Reading a Minibinder Interface on a ComF Family Protein

A tryptophan sits on the helical face we are looking at today, with small alanines and a leucine beside it and charged residues around the rim. It belongs to our target, a ComF family protein from Agathobaculum, possibly just one domain of it.

Here is the target: MPLLFDRRCILCGDVLSADTRRAEICPDCAREVRSEYRFHGEIHIPGADGAAAALVYRGRVREALRRFKFGGRANYASWFAAEMALVLSQHLDEWRPTCVTYLPLGPMRARERGYNQAELLAQPVAEAFSLPCTPLLRKRLFAGRQSSRTGSERQESAAGSLLPGRGASADGERILVIDDIITTGSTAGETVRVLKSMGAESVFVLSAAKTTL

And here is the 92-residue minibinder we start from: MRRRRRDDDDDFDRDERLFRFAQNFVSIMFDYKIAKGDIDESMTKDEIYDLFEKEFRRISRVNKNFGKILKKFFQRYLDFDDFDLDFDDDDD

A model of the two together, with the target as the first chain:
């Protein structure tokens, strides 16, 4: 719980006024987000039925997401999730999602960190739209270390590192996948492929930010 | 779903997160509509209210409770700028 004057803008670090209408960012940063950080481009992910991002991974947004990665603070999650919820609200009629899931954190990182940033973002987004939020995926304990010169069938499963969650079903579902940052989209593409293999009717991807390069 | 900490991860913390989320969402939607040109300086409060009520009605179809929370924060968002408080009008 913050003291009366210690709440700080998650983007610039300035102390927030007690009378601000905004909870987590100052007015100057809100104007900067409006003019500089809203993502407007298209995102193409192989196999996905749609993809979107709220913000551009640059400048103050990049630094705030890095702080979120190391701190897992709820006020960061709240603000980024609200930006993502705005984007989702614009896609409700088109995407018609039936369930929310998120990129898994590997077991070693989960034990080390104690939280998953994608999960922290997914929960408030799912709650806002009365969608179940379910961990449909998991990572192999030792994924990504297979020798894979040939044998593309075996390599495809192991090199992907993502597996269906234990006892999970996506059959007939319209899945919204939450992630914090999309870069090349290769991890998102693997996610889409696995969910489709689980019987998903449609898979959509939504992130807090997208790199421009 | 209750998360257990050493001493105080109770419903109060969850409620505060919900209100902060709604506060952020309303302000973000307002800023988005300004940038998009849906809101400008010529519009009355009633016109702005009608525009947002349509959006909150869409959200209420999928989550009635969240829609109610958003409407409450939106009214306070508008009233904050003109110094009129709804609670002070009970006598009038």
């Amino acid at each position: 719980m913050p003291l009366l004057f210690d709440r700080r803008c998650i983007l610039c670090g300035d102390v927030l006024s007690a009378d601000t209408r905004r909870a987590e960012i100052c007015p100057d940063c809100a104007r900067e987000v409006r003019s500089e950080y809203r993502f407007h481009g298209e995102i193409h992910i192989p196999g996905a039925d749609g993809a979107a991002a709220a913000l551009v991974y640059r400048g103050r947004v990049r630094e705030a997401l890095r702080r979120f990665k190391f701190g897992g603070r709820a006020n960061y999650a709240s603000w980024f999730a609200a930006e993502m919820a705005l984007v989702l609200s614009q896609h409700l009629d088109e995407w018609r999602p039936t369930c929310v899931t998120y990129l898994p954190l590997g077991p070693m990182r989960a034990r080390e960190r104690g939280y998953n940033q994608a999960e922290l973002l997914a929960q408030p987004v799912a709650e806002a739209f009365s969608l179940p939020c379910t961990p449909l995926l998991r990572k192999r304990l030792f994924a990504g270390r297979q020798s894979s010169r040939t044998g593309s069938e075996r390599q495809e499963s192991a090199a992907g590192s993502l597996l269906p969650g234990r006892g999970a079903s996506a059959d007939g579902e319209r899945i919204l996948v939450i992630d914090d940052i999309i870069t090349t989209g290769s991890t998102a593409g693997e996610t889409v492929r696995v969910l489709k293999s689980m019987g998903a009717e449609s898979v959509f991807v939504l992130s807090a930010a997208k790199t421009t390069l | 779903m209750r998360r257990r900490r050493r001493d105080d991860d109770d419903d109060f913390d969850r409620d505060e997160r919900l209100f902060r989320f709604a506060q952020n969402f309303v302000s973000i939607m307002f800023d988005y509509k300004i940038a998009k040109g849906d809101i400008d300086e010529s519009m009355t409060k009633d016109e702005i209210y009608d525009l947002f009520e349509k959006e909150f009605r869409r959200i209420s179809r999928v989550n009635k409770n969240f829609g109610k929370i958003l409407k409450k924060f939106f009214q306070r968002y508008l009233d904050f700028d003109d110094f009129d408080l709804d609670f002070d009008d009970d006598d009038d």

Every structure and binding change you will meet comes from computer prediction, with nothing measured at the bench. The binder lays its first helix across the site, supported by two more helices and their loops. Each round makes replacements in the binder and compares the result with the parent, the best design up to that point.

1. We begin with Arg20Tyr/Phe66Ile. Arg20, in the first helix, forms a salt bridge with target Glu24 and touches Ala23, though it lies near the like-charged Arg7. Phe66, in the third helix, rests on target Ala128. The variant is predicted to engage the target far less strongly than the parent. Tyr20 only grazes target Glu24 and Ser78, while Ile66 still reaches Ala128. The lost salt bridge may matter, but we cannot separate the two replacements.

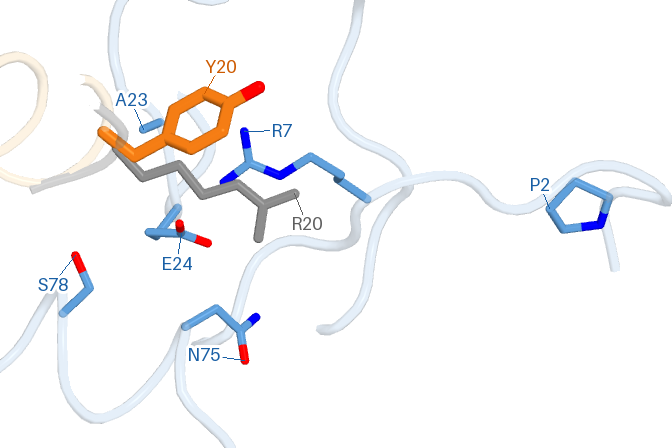
Arg20Tyr near target Arg7, Ala23, Glu24 and Ser78; close-ups show the old side chain in gray, the new one in orange and target residues in blue. Only one of the repeated predictions is pictured each time, with dashes for its possible hydrogen bonds; the text follows the consensus of the predictions, so the two can differ.

2. Next is Phe25Tyr, at a first-helix ring lying against target Ala85 and Leu86. For binding, this presumably puts the binder on par with the parent, which we keep. Tyr25 holds both contacts and hydrogen-bonds to target Ser89, while binder Tyr32 loses its bond to target Gln90. The hydroxyl seems to fit without bringing a net gain.

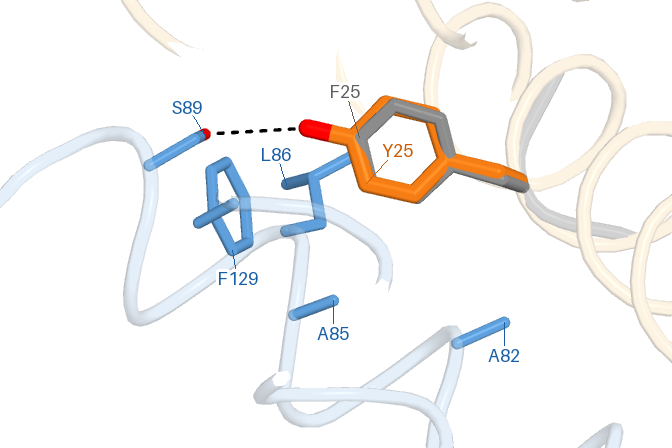
Phe25Tyr beside target Ala85, Leu86 and Ser89.

3. Farther along that helix we try Tyr32Asp. The tyrosine leans on target Leu86 and Gln90 and hydrogen-bonds to the latter. The model suggests that affinity stays about where it was, so the parent stands. Asp32 still touches Leu86 and bonds to Gln90, which implies that the large ring is dispensable.

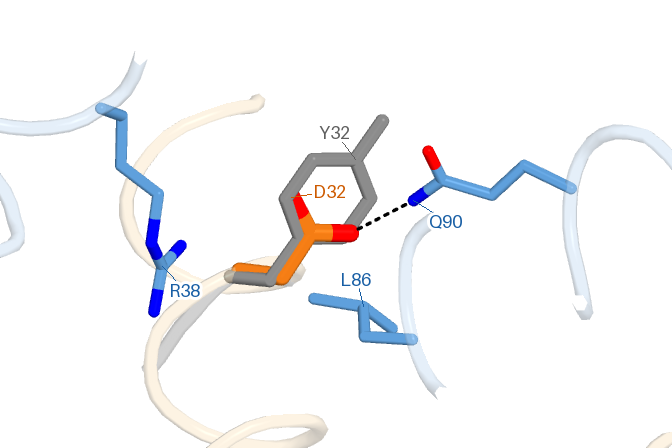
Tyr32Asp with target Arg38, Leu86 and Gln90.

4. Tyr32His changes the same neighbor of target Leu86 and Gln90. This variant is expected to engage the target about as strongly as the parent and is not kept. Histidine also preserves the Leu86 contact and the Gln90 hydrogen bond. That shared polar bond may be why such different side chains serve equally well.

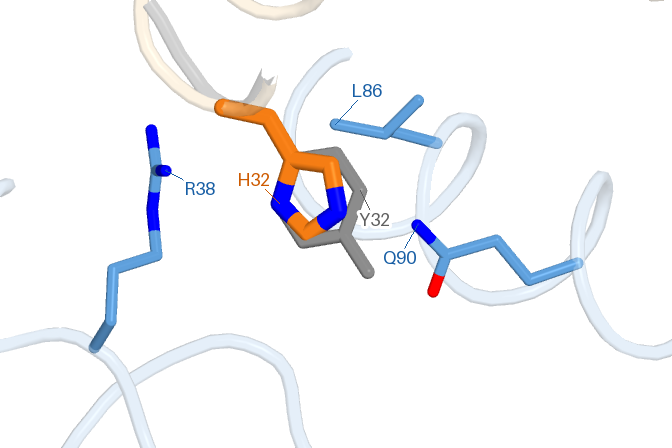
Tyr32His with target Arg38, Leu86 and Gln90.

5. Val62Ile takes us to the second helix, where valine touches target Phe129 and makes a backbone hydrogen bond with Ser130. In modelled binding, the variant is level with the parent, and valine stays. Ile62 repeats both interactions, so its extra carbon apparently finds little more to grip.

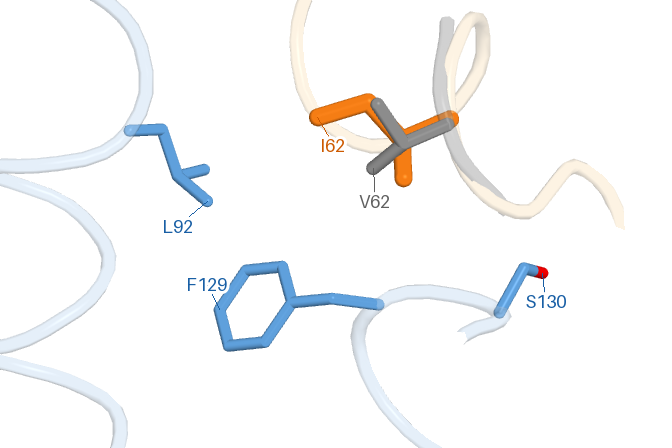
Val62Ile near target Phe129 and Ser130.

6. Now consider Phe21His/Ile28Arg, both in the first helix. Phe21 nestles among target Ala81, Ala82, Ala85, Pro124 and Ala128, and Ile28 meets target Trp79, Ala82, Glu83 and Leu86. The model suggests that affinity ends up far lower than before. It cannot place this variant reliably, so there are no new contacts to read. Adding polarity to largely nonpolar surfaces is a plausible cause, though this round cannot tell us which position objects.

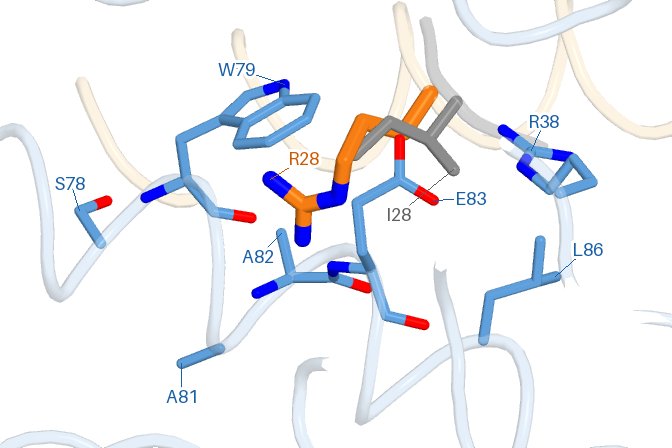
Ile28Arg near target Trp79, Ala82, Glu83 and Leu86, with the variant laid onto the parent's pose.

7. Asn24Leu changes a first-helix amide that sits against target Trp79. The variant is predicted to engage the target more strongly than the parent, and it becomes our new parent. Leu24 keeps Trp79 and also reaches target Glu24, Ser78 and Ala82. Elsewhere, binder Arg17 and Leu18 pick up target Glu127, while binder Arg20 gives up its salt bridge and its closeness to target Arg7. Leucine probably suits the spot because it covers the tryptophan's ring without burying a polar group.

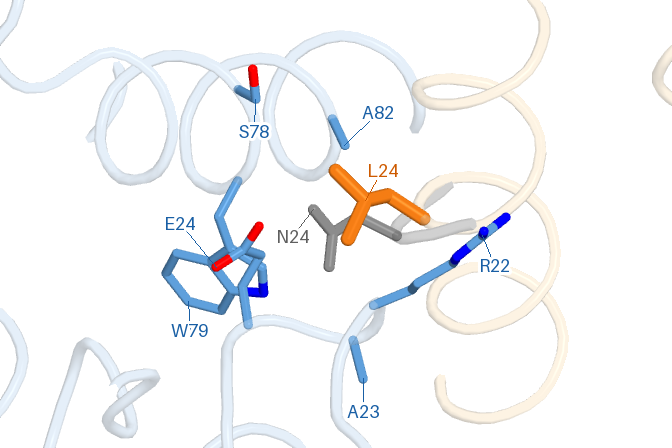
Asn24Leu among target Glu24, Ser78, Trp79 and Ala82.

8. Leu24Trp/Phe66Leu alters that leucine beside target Trp79, together with the ring on target Ala128. For binding, the pair presumably makes the binder far inferior to the parent. No dependable bound arrangement emerges. Tryptophan may be too bulky here, but the other large drop involving position 66 keeps that replacement under suspicion as well.

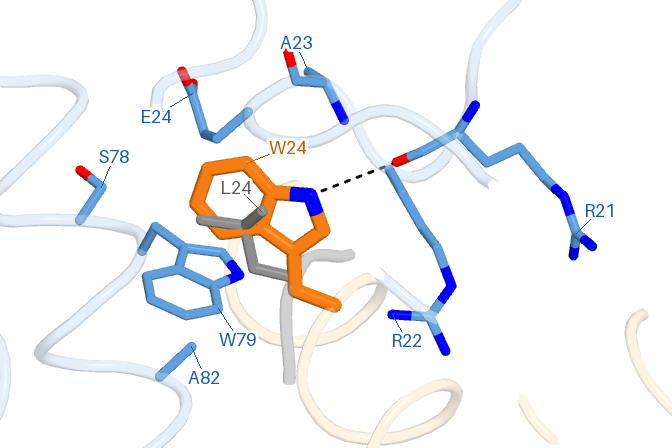
Leu24Trp near target Glu24, Ser78, Trp79 and Ala82.

9. We turn to Ile59Gln/Asp86Leu. Ile59, in the second helix, touches target Ser89 and Phe129, while Asp86 lies in a loop with no lasting target contact in this parent. The model suggests that affinity falls far below what it was. Gln59 stays by Phe129 and hydrogen-bonds to the backbone of target Ala128, but leaves Ser89; binder Leu86 finds no steady partner. Putting an amide against an aromatic ring may be costly, although the loop replacement could contribute.

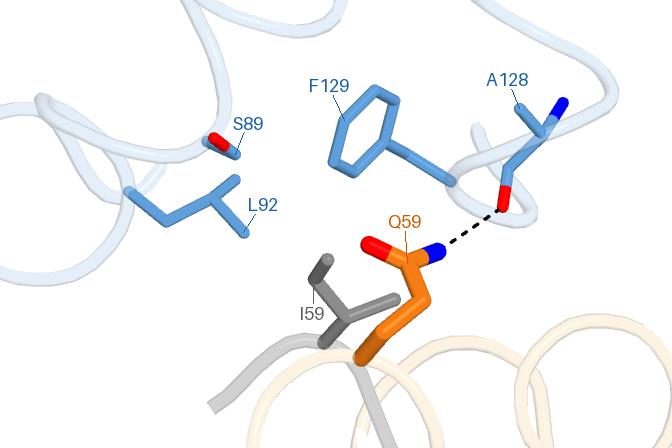
Ile59Gln near target Ser89, Ala128 and Phe129.

10. Ile28Ala trims a side chain that now touches target Ala82, Glu83 and Leu86. The variant is computed to engage the target about as strongly as the parent, which remains in place. Ala28 retains Leu86, and its backbone hydrogen-bonds to target Arg38. Despite its central location, this position seems not to need bulk.

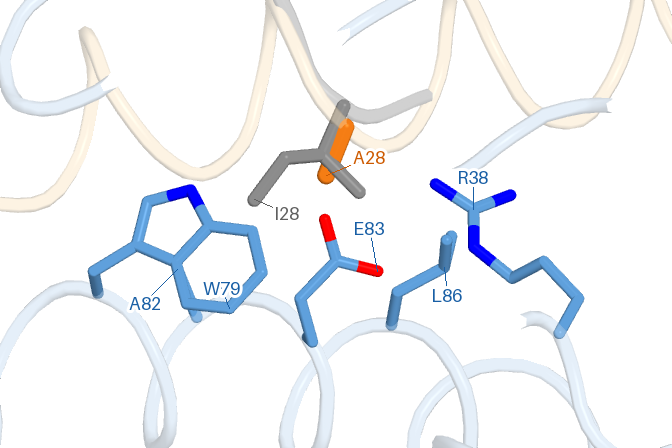
Ile28Ala with target Arg38, Ala82, Glu83 and Leu86.

11. Here Phe21His comes alone, changing the ring cradled by the target's alanines and Pro124. In terms of binding, it presumably leaves the binder far inferior to the parent. The model finds no trustworthy placement, and this time a single replacement is responsible. Alanine and proline side chains offer no hydrogen-bonding partners, which probably makes them poor company for histidine's nitrogens.

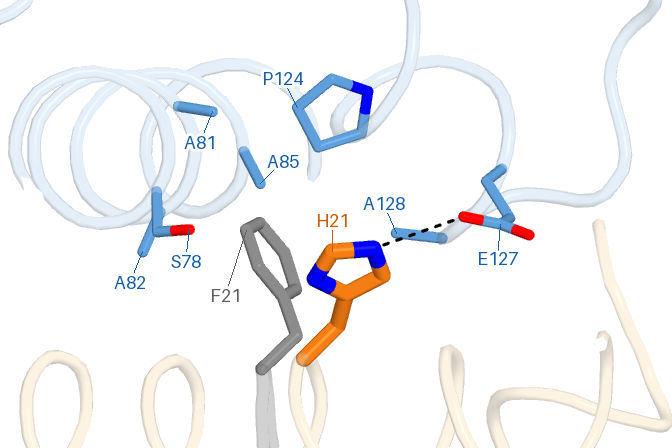
Phe21His among target Ala81, Ala82, Ala85, Pro124 and Ala128.

12. Tyr49Lys/Phe73Gln replaces aromatic residues in the second and third helices, neither in steady contact with the target. The model suggests that affinity is higher than before, so this pair is carried forward. Neither new side chain holds on to the target either. Binder Gln23 gains a hydrogen bond to the backbone of target Thr20 and binder Phe80 meets target Arg21, while some packing on target Ala82 and Leu86 disappears. The contacts do not really explain the gain; an indirect effect on the fold is possible, and neither replacement can claim it alone.

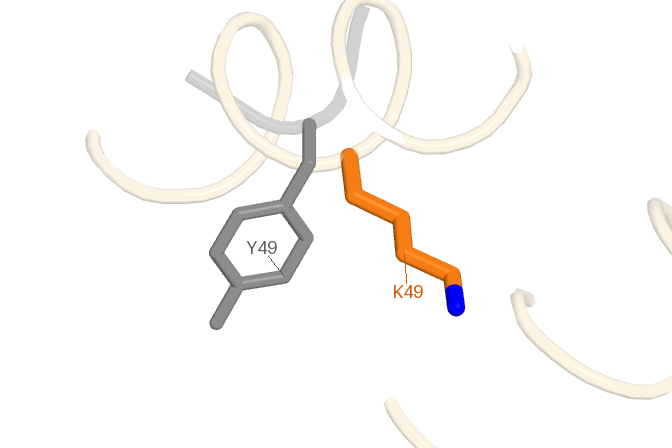
Tyr49Lys, with no target residue near enough to be drawn.

13. Asp82Glu lengthens a loop residue that only brushes target Arg21. The variant is predicted to engage the target about as strongly as the parent, and we leave it aside. Glu82 makes no lasting contact, consistent with a peripheral position that contributes little.

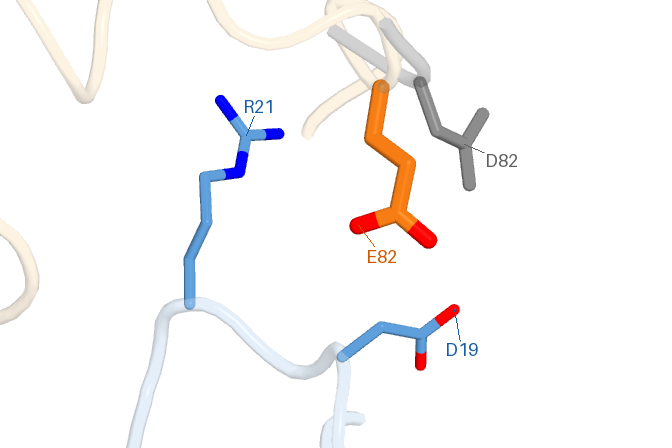
Asp82Glu near target Asp19 and Arg21.

14. We try Phe21His on the current parent, where the ring occupies the same alanine-lined patch. The predicted binding is far inferior to the parent's. This time we can see the contacts: His21 touches target Ala81 and Ala82 but loses Ala85, Pro124 and Ala128. The smaller, more polar ring apparently cannot bridge the two target helices as phenylalanine does.

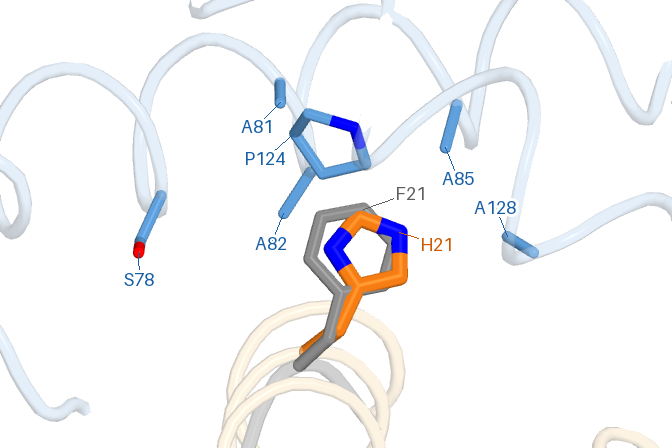
Phe21His with target Ala81, Ala82, Ala85, Pro124 and Ala128.

15. Ser27Phe/Ala35Ile enlarges two first-helix residues, which touch target Arg22 and Arg34 respectively. The model suggests that affinity is lower than before. Phe27 meets target Ala30 instead, and Ile35 stays on Arg34. Binder Asp31 swaps its salt bridge with target Arg22 for one with Arg38, and binder Gln23 loses its bond to target Thr20. Added nonpolar bulk may disturb this charged rim, though either replacement could be responsible.

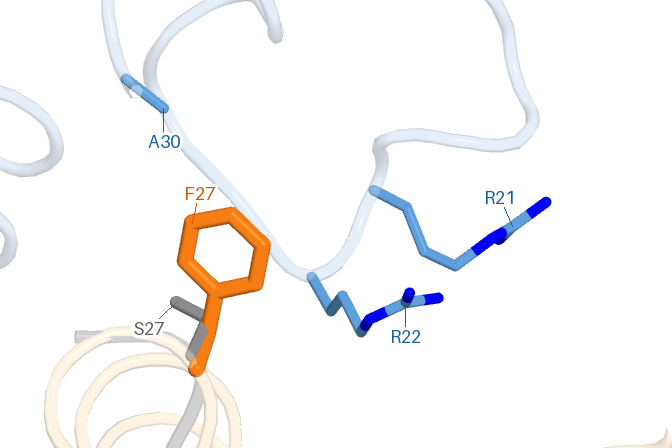
Ser27Phe near target Arg21, Arg22 and Ala30.

16. In Arg58Gln/Asp89Ile, the second-helix arginine lies along target Leu92 and forms a salt bridge with Asp93, while the loop aspartate has no regular partner. The variant is expected to engage the target about as strongly as the parent and is not adopted. Gln58 keeps Leu92 and hydrogen-bonds to Asp93, and Ile89 makes no steady contact. A neutral polar partner seems adequate for Asp93.

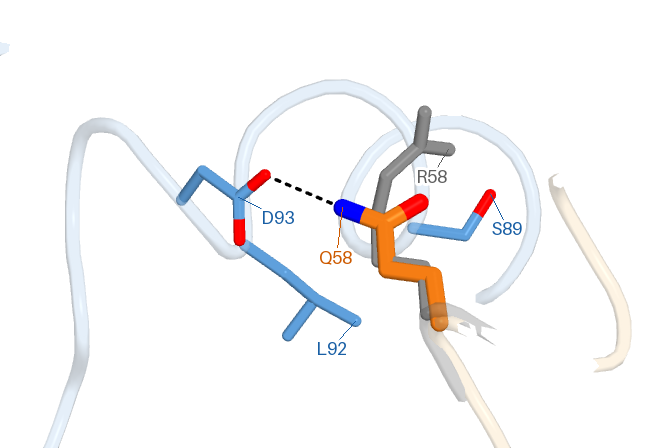
Arg58Gln beside target Leu92 and Asp93.

17. Ile28Arg now comes alone, at the position facing target Ala82, Glu83 and Leu86. For binding, it presumably puts the binder on par with the parent, so isoleucine stays. Arg28 lies along target Trp79 and Ala82 and forms a salt bridge with Glu83, but also approaches the positive Arg38. Attraction and repulsion may roughly cancel. Although the parent has changed, this tolerance points to Phe21His as the main cause of the drop in round 6.

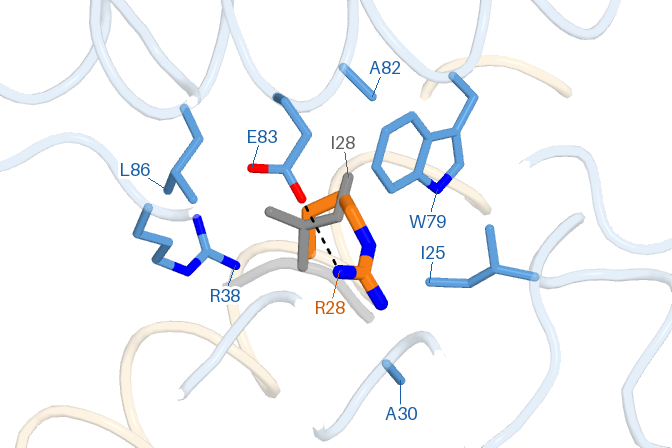
Ile28Arg among target Arg38, Trp79, Ala82, Glu83 and Leu86.

18. Phe21Leu/Tyr77Glu changes the ring on the alanine patch and a third-helix tyrosine resting against target Arg21. The model suggests that affinity is lower than the parent's. Leu21 keeps target Ala81, Ala82 and Ala128 but misses Ala85 and Pro124, and Glu77 forms no lasting contact despite its complementary charge. Leucine may cover the patch incompletely, but its effect is entangled with the loss of the tyrosine.

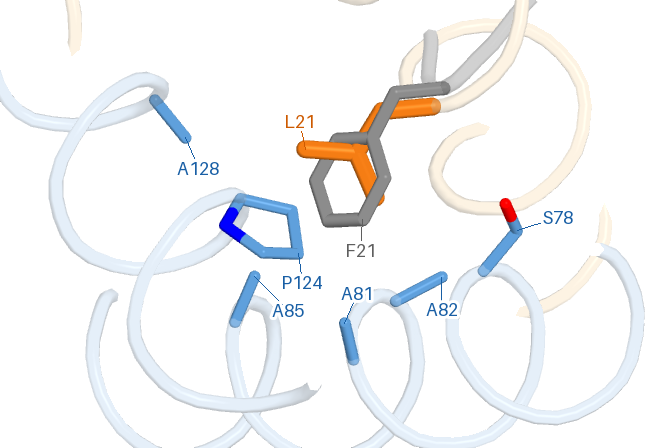
Phe21Leu among target Ala81, Ala82, Ala85, Pro124 and Ala128.

The best design overall is the one from round 12, carrying Asn24Leu/Tyr49Lys/Phe73Gln. It is predicted to bind far better than the starting design, and the model is confident about its interface.

Here is its sequence: MRRRRRDDDDDFDRDERLFRFAQLFVSIMFDYKIAKGDIDESMTKDEIKDLFEKEFRRISRVNKNFGKILKKQFQRYLDFDDFDLDFDDDDD

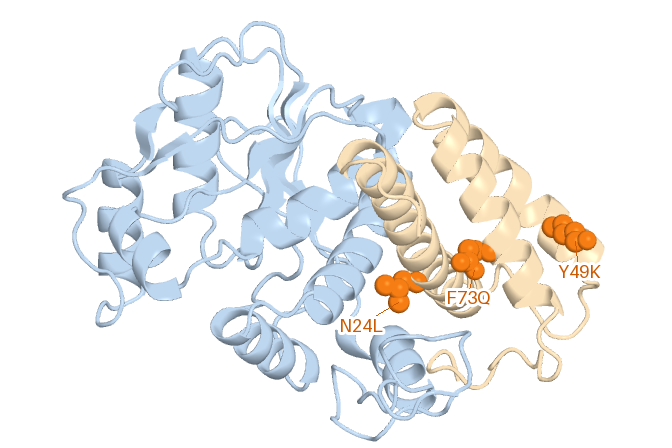
The whole final complex, with the target pale blue, the binder pale orange and side chains that differ from the start as orange spheres.

So what does this target want? Above all, the predictions favor a nonpolar core on the binder's first helix: phenylalanine at position 21, spanning the target's alanines and Pro124, and a medium-sized hydrophobic residue such as leucine at 24, against target Trp79. They also favor lysine at 49 with glutamine at 73, as a pair and for reasons the contacts leave open.

Around that core there is freedom. Binder position 25 accepts phenylalanine or tyrosine, 28 accepts isoleucine, alanine or arginine, and 62 accepts valine or isoleucine. Positions 32 and 58 appear content with polar side chains that reach target Gln90 and Asp93, respectively.

The clearest thing to avoid is histidine at binder position 21. More tentatively, since these were changed only in pairs, the predictions favor keeping binder Ile59 on target Phe129, Phe66 on target Ala128 and Tyr77 on target Arg21, and avoiding tryptophan at 24 or bulky nonpolar residues at 27 and 35, along the target's arginine-rich rim.